The target is a bacterial SCP2 domain-containing protein, possibly a single domain of it, and the binder is an antibody Fv.

Target sequence: MSKYVFLTEEWVIAAKAIREEHAEDTPAPTHVVRMNQIITEVPFSDDPVHAHMDSSEGELKMDLGHLEDPDLTVTIDYMTAKAILVEGNPQAGMQAFMAGKIKVDGDITKLMAISAGPIDPSAVEVAEKIQSITE

Starting design: VH: EVQLVESGGGLVQPGGSLKLSCAASGFDFSKYDMNWVRQAPGKGLEWVARILQKKLNSDTYYADSVKDRFTISRDDSKNTAYLQMNNLKTEDTAVYYCARGDFGYSISIKYWGQGTLVTVSS VL: QTVVTQEPSLTVSPGGTVTLTCGSSTGAVTSSHLANWVQQKPGQAPRGLIGSTSSRASGTPARFSGSLLGGKAALTLSGVQPEDEAEYYCLLRQGGYYVFGGGTKLTVL

In silico complex, binder last:
């Protein structure tokens, strides 16, 4: 399995393919969130990178670019985002938020809702596959 | 100050080969993707090929119309991208531009060279 | 095979407002298509104006704005100047590859 640098177009395409491969086995998200992300200190980009997360259509979608009508916008640096999103460390997300490494603009209750509740085994499998292709 | 200068265009017969060069200056070449885009006379733009930055393993992508005939490459020590064109056809006649792929909050093709003309004709 | 469609030509008066659109044969254009807008004046090389749907390249005048409108990418010029007369191409990301639209010739009269 090839590895892709986190947050490149090629990584996003590969991660999307993994999510689509498991779409029928993964329960619909319990909470609807439309989140824009501003990812700073990206090692292969002079400018911050724009990405988004959207669960409003019955599955979790993630891609580059910004939604026009998000619930919230999160600002986070590249290494912190990588630790939370692809390295599968749930304590890193809470630690980063408490340390002030995550700036939130908009409806923070949507952010808290997506971090709650039991972890579905099929979502863990997707996360592990994404981690396995990430460098 | 970003500059891209294409060279190597000319007249070639169908079935022939030609290698284009794109000399880059004013930026750290190894940190950027490079693209070739062509424009047939009186026609629109057509993306041809992309080669990723060195940190992203210089992976390559091609339009279906040129796949298996064209090869994009780069030499980061010379700040130069190349397009090797084999088995040329009359429909390959165009001005060929190189363009820098920017990555960031704006994924874009901002900087273009002035182009080099390739004519494929008997 | 994806086809990206633009108006072949549009006309606008100086100081007026015009919107160019960019549609895809595969469905609605979204922020994930990372739409680019590229300007080409007669006899000149192209230059990038907008990337990732709405982000102006440095040096792009503020009168140019990018957005999504009705399932298409849109380039809006407000307060059009005579030097804006050009051909405008949109570029969409499709599965890691890029596809240009056919271009819109903007005439400023």
């Amino acid at each position: 399995m090839s590895k892709y640098v986190f947050l490149t177009e090629e990584w996003v395409i590969a991660a999307k393919a993994i999510r689509e491969e498991h779409a029928e086995d993964t329960p619909a998200p319990t909470h609807v969130v439309r989140m824009n992300q501003i990812i700073t200190e990206v090692p292969f980009s002079d400018d911050p990178v724009h990405a988004h997360m959207d669960s409003s259509e019955g599955e979790l979608k993630m891609d580059l670019g910004h939604l026009e009508d998000p619930d919230l916008t999160v600002t986070i640096d590249y290494m912190t985002a990588k630790a939370i999103l692809v390295e599968g460390n749930p304590q890193a997300g809470m630690q980063a938020f408490m340390a002030g490494k995550i700036k939130v603009d908009g409806d923070i209750t949507k952010l808290m809702a997506i971090s709650a509740g039991p972890i579905d085994p099929s979502a863990v499998e997707v996360a592990e596959k994404i981690q396995s292709i990430t460098e | 100050e970003v500059q891209l200068v294409e060279s190597g265009g000319g007249l070639v017969q169908p079935g022939g080969s030609l290698k284009l060069s794109c000399a880059a200056s004013g930026f750290d070449f190894s940190k950027y993707d490079m693209n070739w885009v062509r424009q047939a006379p009186g026609k629109g733009l057509e993306w041809v090929a992309r080669i990723l930055q060195k940190k992203l393993n210089s992976d390559t992508y091609y339009a279906d119309s040129v796949k298996d005939r064209f090869t994009i490459s780069r030499d980061d020590s010379k700040n130069t991208a190349y397009l090797q064109m084999n088995n040329l056809k009359t429909e390959d006649t165009a001005v060929y531009y190189c363009a820098r792929g920017d990555f960031g909050y704006s994924i874009s093709i901002k900087y273009w060279g002035q182009g080099t003309l390739v004519t494929v004709s008997s | 095979q994806t086809v990206v469609t633009q108006e072949p030509s549009l006309t606008v008066s100086p100081g007026g407002t015009v919107t160019l659109t960019c549609g895809s044969s595969t469905g609605a254009v979204t922020s994930s298509h990372l739409a680019n807008w590229v300007q080409q004046k007669p006899g000149q090389a192209p230059r990038g104006l907008i990337g990732s749907t709405s982000s102006r390249a440095s040096g792009t005048p503020a009168r140019f704005s990018g957005s999504l409108l009705g399932g298409k990418a849109a380039l809006t010029l407000s307060g059009v100047q005579p030097e804006d007369e050009a051909e405008y191409y949109c570029l969409l990301r499709q599965g890691g590859y890029y596809v240009f639209g056919g271009g819109t010739k903007l005439t400023v009269l």

The site combined a helix bearing Glu9 and Glu10, the loop from Pro43 to Asp47, and the strand residues Val49, Asp63 and Leu64. It was largely acidic, with a hydrophobic patch formed by Phe44, Val49 and Leu64. Target residues carry no prefix, while H: and L: mark the binder's heavy and light chains, each numbered sequentially. All structures and binding effects here were computed, not measured.

## Step 1: H:Asp33Glu

H:Asp33, in CDR-H1, had no steady contact with the target. Lengthening it to glutamate ranked far worse than the start and left no reliable pose. The charge was unchanged, and the contacts do not explain the loss.

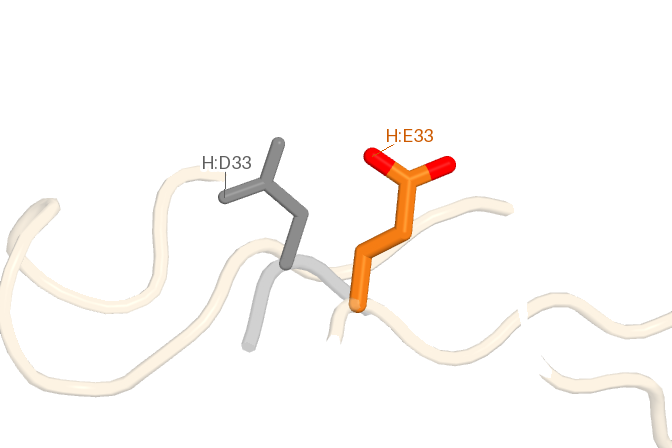
H:Asp33Glu, with the old side chain gray and the new one orange; target residues, blue in the close-ups, are too distant to appear here. Each close-up shows one of several predicted models, with close polar atoms joined by dashes; a bond that most other predictions lack is treated as absent in the text.

## Step 2: H:Gln53Leu

In CDR-H2, H:Gln53 rested against Phe44. Leucine in its place was predicted to destabilize the complex severely, and its contacts were uncertain. Leucine ought to suit an aromatic neighbour, so the polar amide probably offered something beyond packing.

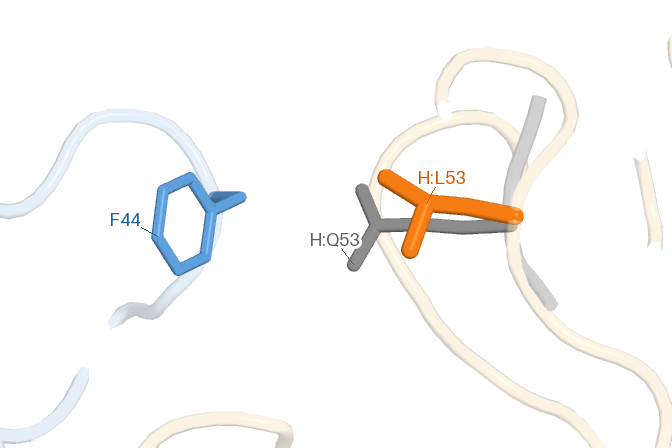
H:Gln53Leu beside the target's Phe44.

## Step 3: L:Gly95Asn

This change gave a side chain to L:Gly95, a CDR-L3 residue that only grazed Ile13. The variant ranked worse and could not be placed with confidence. The loop may need glycine's small size or backbone freedom.

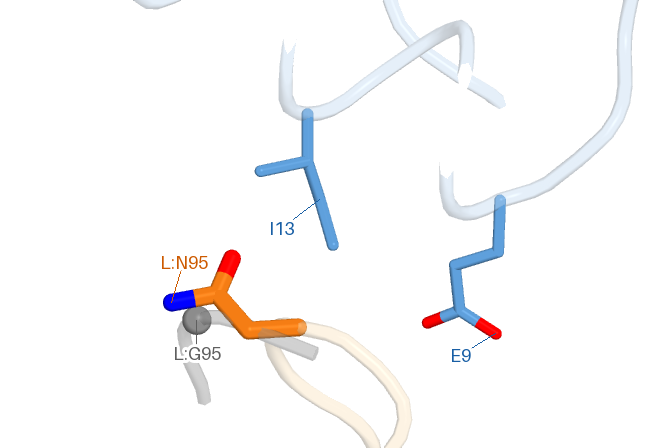
L:Gly95Asn with the target's Glu9 and Ile13.

## Step 4: H:Lys55Gln

H:Lys55 of CDR-H2, in glancing contact with Pro43, became a neutral glutamine. The modelled interface deteriorated sharply, with no dependable pose. So light a contact hardly explains this, but the lysine may have supplied longer-range attraction to the acidic site.

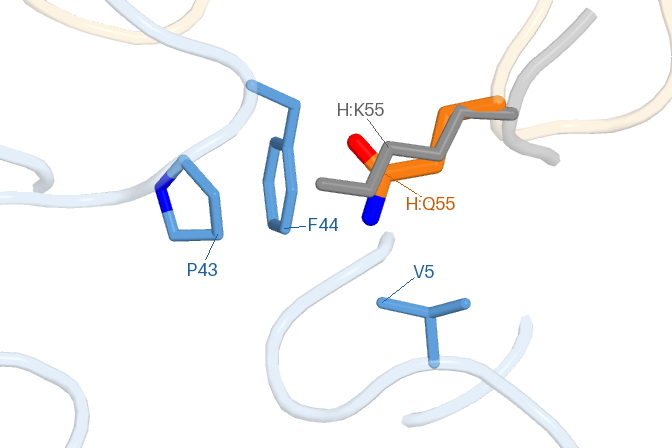
H:Lys55Gln near the target's Val5, Pro43 and Phe44.

## Step 5: H:Phe103Asn

In CDR-H3, H:Phe103 lay against Phe44, Val49 and Leu64, and its backbone hydrogen-bonded to Ser45. Asparagine here ranked worse than the start. Its contacts were unresolved, but a short polar side chain would presumably cover little of that patch.

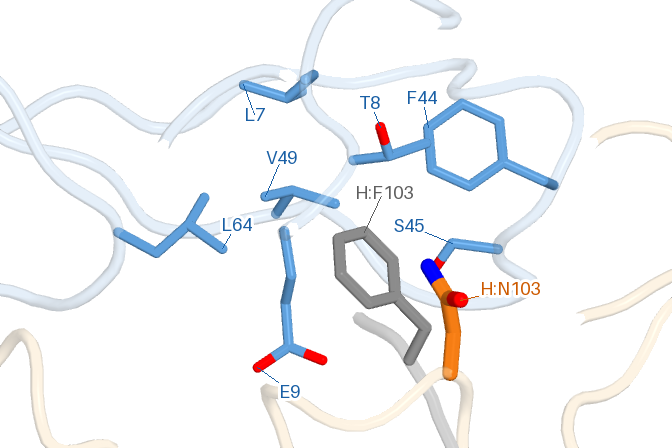
H:Phe103Asn laid onto the earlier pose, with target residues including Phe44, Ser45, Val49 and Leu64.

## Step 6: L:Gly95Lys

L:Gly95, at the edge of Ile13, was next replaced by lysine. The design ranked far worse, and no trustworthy pose emerged. With both a neutral and a positive side chain disfavored, space or loop geometry seemed a likelier constraint than charge.

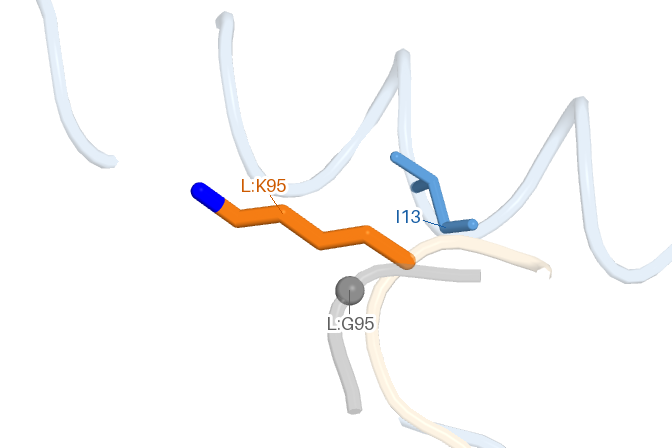
L:Gly95Lys next to the target's Ile13.

## Step 7: L:Ser32Val

L:Ser32 in CDR-L1 sat against Asp63 and hydrogen-bonded to it. With valine there, the modelled interface deteriorated greatly and the pose became uncertain. Valine has no hydroxyl to offer a carboxylate, so the lost hydrogen bond was a likely cause.

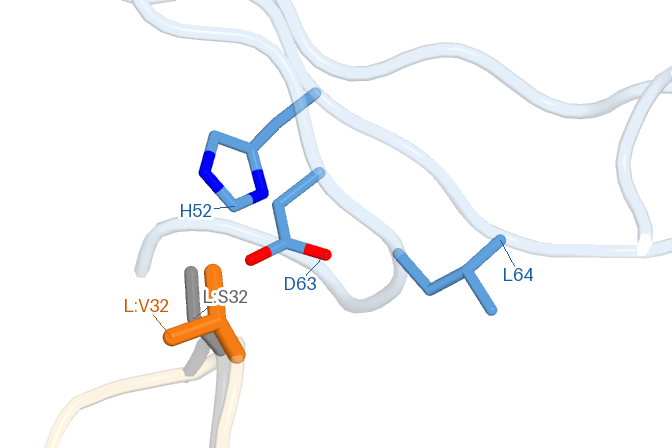
L:Ser32Val superimposed on the earlier pose, with the target's His52, Asp63 and Leu64.

## Step 8: H:Gly104Trp

H:Gly104 in CDR-H3 skimmed Ser45 and the stretch from Asp47 to His50. Tryptophan was predicted to destabilize the complex. No clear pose resulted, perhaps because an indole could not fit where the loop ran so close to the target.

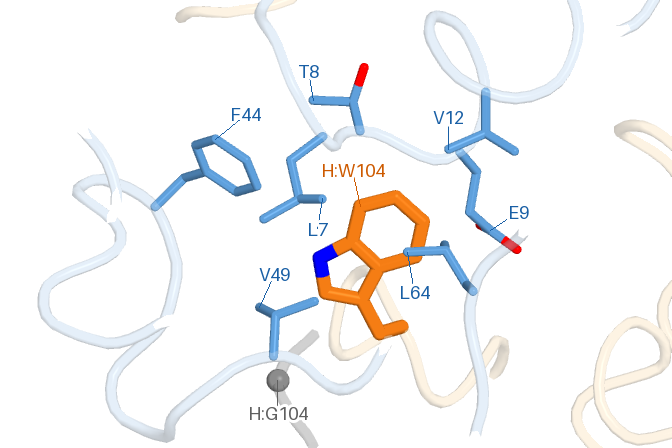
H:Gly104Trp laid onto the earlier pose, among target residues including Glu9, Phe44, Val49 and Leu64.

## Step 9: H:Phe103Ile

Isoleucine replaced the H:Phe103 ring that covered Phe44, Val49 and Leu64. It ranked far worse, without a reliable pose, and the start remained the running best. Hydrophobicity alone was apparently insufficient; a short, branched side chain may have lacked the necessary reach or shape.

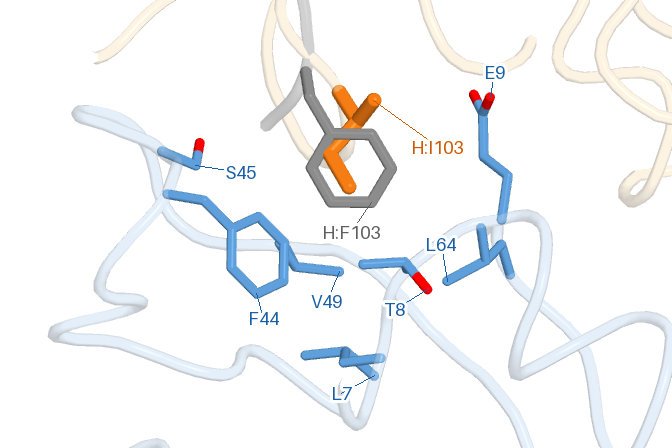
H:Phe103Ile with target residues including Phe44, Val49 and Leu64.

## Step 10: H:Leu52Ala

H:Leu52 in CDR-H2, which just brushed Glu10, was trimmed to alanine. This ranked better and became the running best. The alanine made no steady contact, and H:Asp59 now lay close to Glu10, a pairing of like charges. These contacts do not explain the gain, though less bulk may have let the loop settle more comfortably.

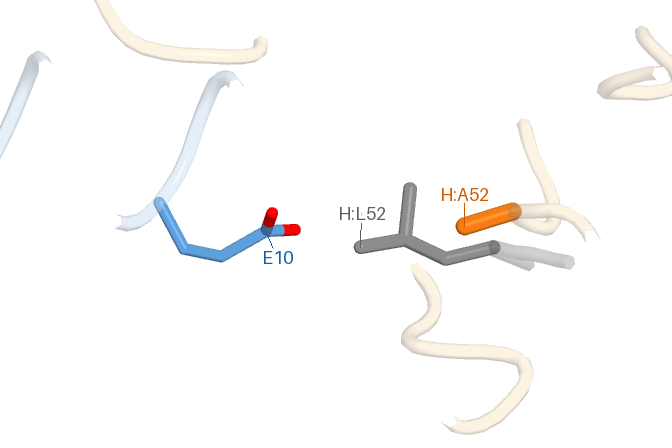
H:Leu52Ala near the target's Glu10.

## Step 11: L:Arg93Leu

In the running best, L:Arg93 of CDR-L3 formed salt bridges with Glu9 and Asp63 and leaned on Glu9 and Leu64. Changing it to leucine was predicted to destabilize the complex strongly. The new pose was uncertain, but leucine cannot pair with carboxylates, which probably accounted for the loss.

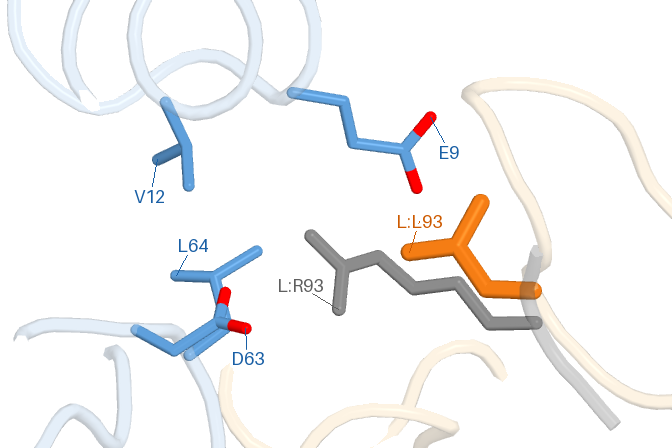
L:Arg93Leu with the target's Glu9, Val12, Asp63 and Leu64.

## Step 12: L:Ser32Arg

Arginine took the place of L:Ser32, the hydrogen-bond partner of Asp63. The variant ranked far worse than the running best and had no convincing pose. Although the charge complemented Asp63, this result and the valine one together suggested a need for something both small and polar.

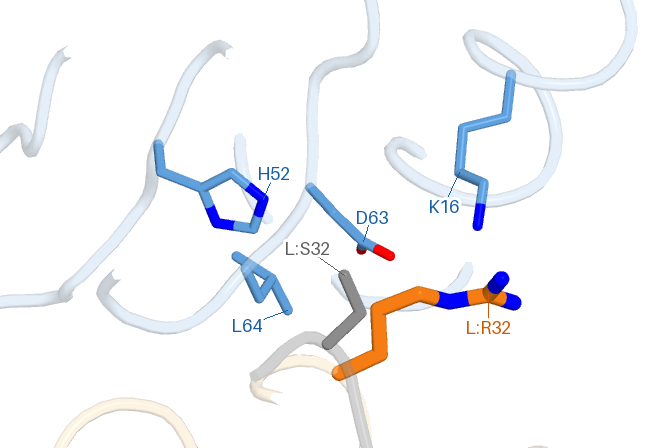
L:Ser32Arg with the target's Lys16, His52, Asp63 and Leu64.

## Step 13: H:Phe103Arg

H:Phe103, still on Phe44, Val49 and Leu64 with its backbone bonded to Ser45, became arginine. The modelled interface improved, and the change joined H:Leu52Ala in the running best.

The arginine kept contact with Phe44 and formed a salt bridge with Glu10. The backbone of H:Gly104 gained a hydrogen bond to Ser45, while H:Leu56 lost its packing against Phe44. Unlike asparagine or isoleucine, which were tried before H:Leu52Ala, arginine offers length, a flat end group and positive charge, a combination that plausibly suits an aromatic ring among acids.

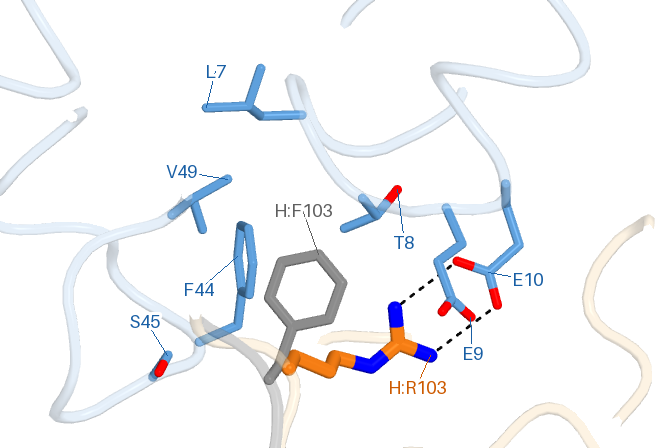
H:Phe103Arg with target residues including Glu10, Phe44, Ser45 and Val49.

## Step 14: H:Arg50Gln

H:Arg50 in CDR-H2 formed a salt bridge with Glu9. Glutamine left the ranking about the same and was not carried forward. It had no steady target contact, but H:Leu56 returned to Phe44, and H:Lys55 traded its hydrogen bond to the Pro43 backbone for packing. Either the bridge contributed little or these adjustments offset its loss.

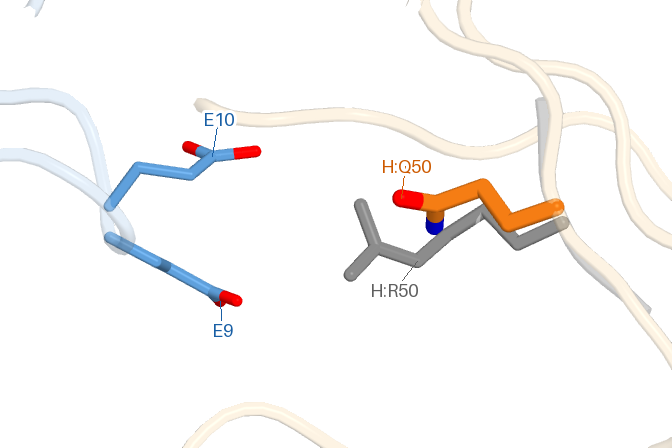
H:Arg50Gln with the target's Glu9 and Glu10.

## Step 15: L:Tyr98Leu

L:Tyr98 in CDR-L3 had hydrogen-bonded to Glu9 at the start but by now scarcely reached it. Leucine was predicted to stabilize the complex and was kept in the running best.

The leucine itself made no steady contact. Elsewhere, H:Arg103 gained a hydrogen bond to the Pro43 backbone, H:Lys55 gave up its own for packing, and H:Leu56 met Phe44 again. Asp46 lost its salt bridge with H:Lys31 and its hydrogen bond with H:Tyr32. The benefit was probably indirect, through a resettling of the heavy-chain loops.

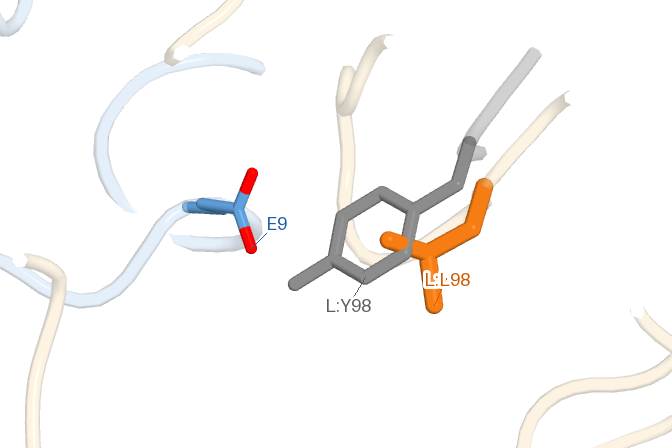
L:Tyr98Leu near the target's Glu9.

## Step 16: H:Tyr105Arg

H:Tyr105 of CDR-H3 had begun beside Asp47, Pro48 and His50. In the running best it lay against Glu9, Phe44, Val49 and Leu64 and hydrogen-bonded to the backbones of Leu7 and Glu9. Arginine here ranked far worse and was not kept.

The pose shifted, with the arginine forming a salt bridge to Asp47, touching His50 and making a backbone-to-backbone hydrogen bond with Pro48. H:Arg103 lost its hold on Pro43 and Ser45, although H:Tyr32, H:Gly104 and L:Leu34 gained contacts. The new charge pair apparently could not repay the removal of tyrosine from the hydrophobic patch.

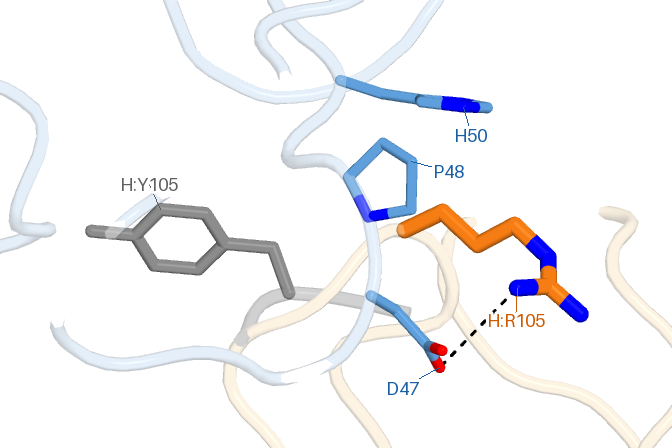
H:Tyr105Arg, with the old binder laid onto the new pose beside the target's Asp47, Pro48 and His50.

## The best design and what the target wants

The best design carried H:Leu52Ala, H:Phe103Arg and L:Tyr98Leu. It ranked far better than the start, and its interface was predicted with confidence.

Final sequence: VH: EVQLVESGGGLVQPGGSLKLSCAASGFDFSKYDMNWVRQAPGKGLEWVARIAQKKLNSDTYYADSVKDRFTISRDDSKNTAYLQMNNLKTEDTAVYYCARGDRGYSISIKYWGQGTLVTVSS VL: QTVVTQEPSLTVSPGGTVTLTCGSSTGAVTSSHLANWVQQKPGQAPRGLIGSTSSRASGTPARFSGSLLGGKAALTLSGVQPEDEAEYYCLLRQGGYLVFGGGTKLTVL

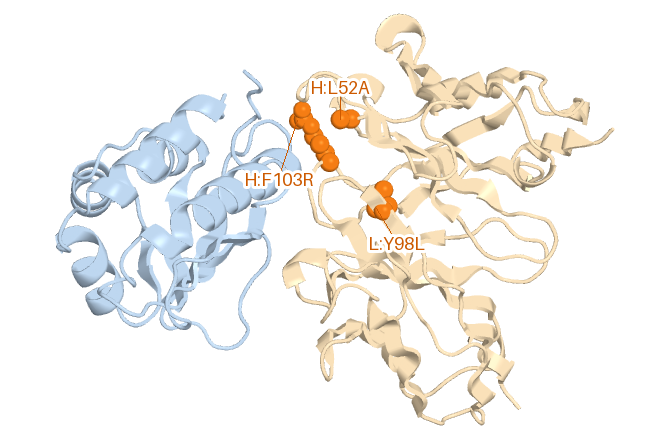
The whole final complex, with the target pale blue, the binder pale orange and the side chains that differ from the start as orange spheres.

The predictions favor an aromatic ring on Phe44, Val49 and Leu64, supplied first by H:Phe103 and in the end by H:Tyr105. At H:103 they favor a long, positive arginine. In the final model it ran along Phe44, Ser45 and Asp46 and bonded to the Pro43 backbone, without its earlier salt bridge to Glu10.

Around this core they favor the amide of H:Gln53, which finally hydrogen-bonded to the Phe44 backbone, a small hydroxyl from L:Ser32 for Asp63, and positive side chains at H:Lys55 and at L:Arg93, the partner of Glu9. H:Leu56 on Val5, Thr8 and Phe44, and H:Tyr61 on Glu10, also lined the interface but were never varied.

At the margins, the predictions favor smaller residues at H:52 and L:98, with aspartate retained at H:33 and glycine at H:104 and L:95. They argue against swapping polar contacts for aliphatic ones at H:53, L:32 and L:93. Acidic as the site is, they also disfavor positive charge that displaces the serine at L:32, the glycine at L:95 or the tyrosine at H:105.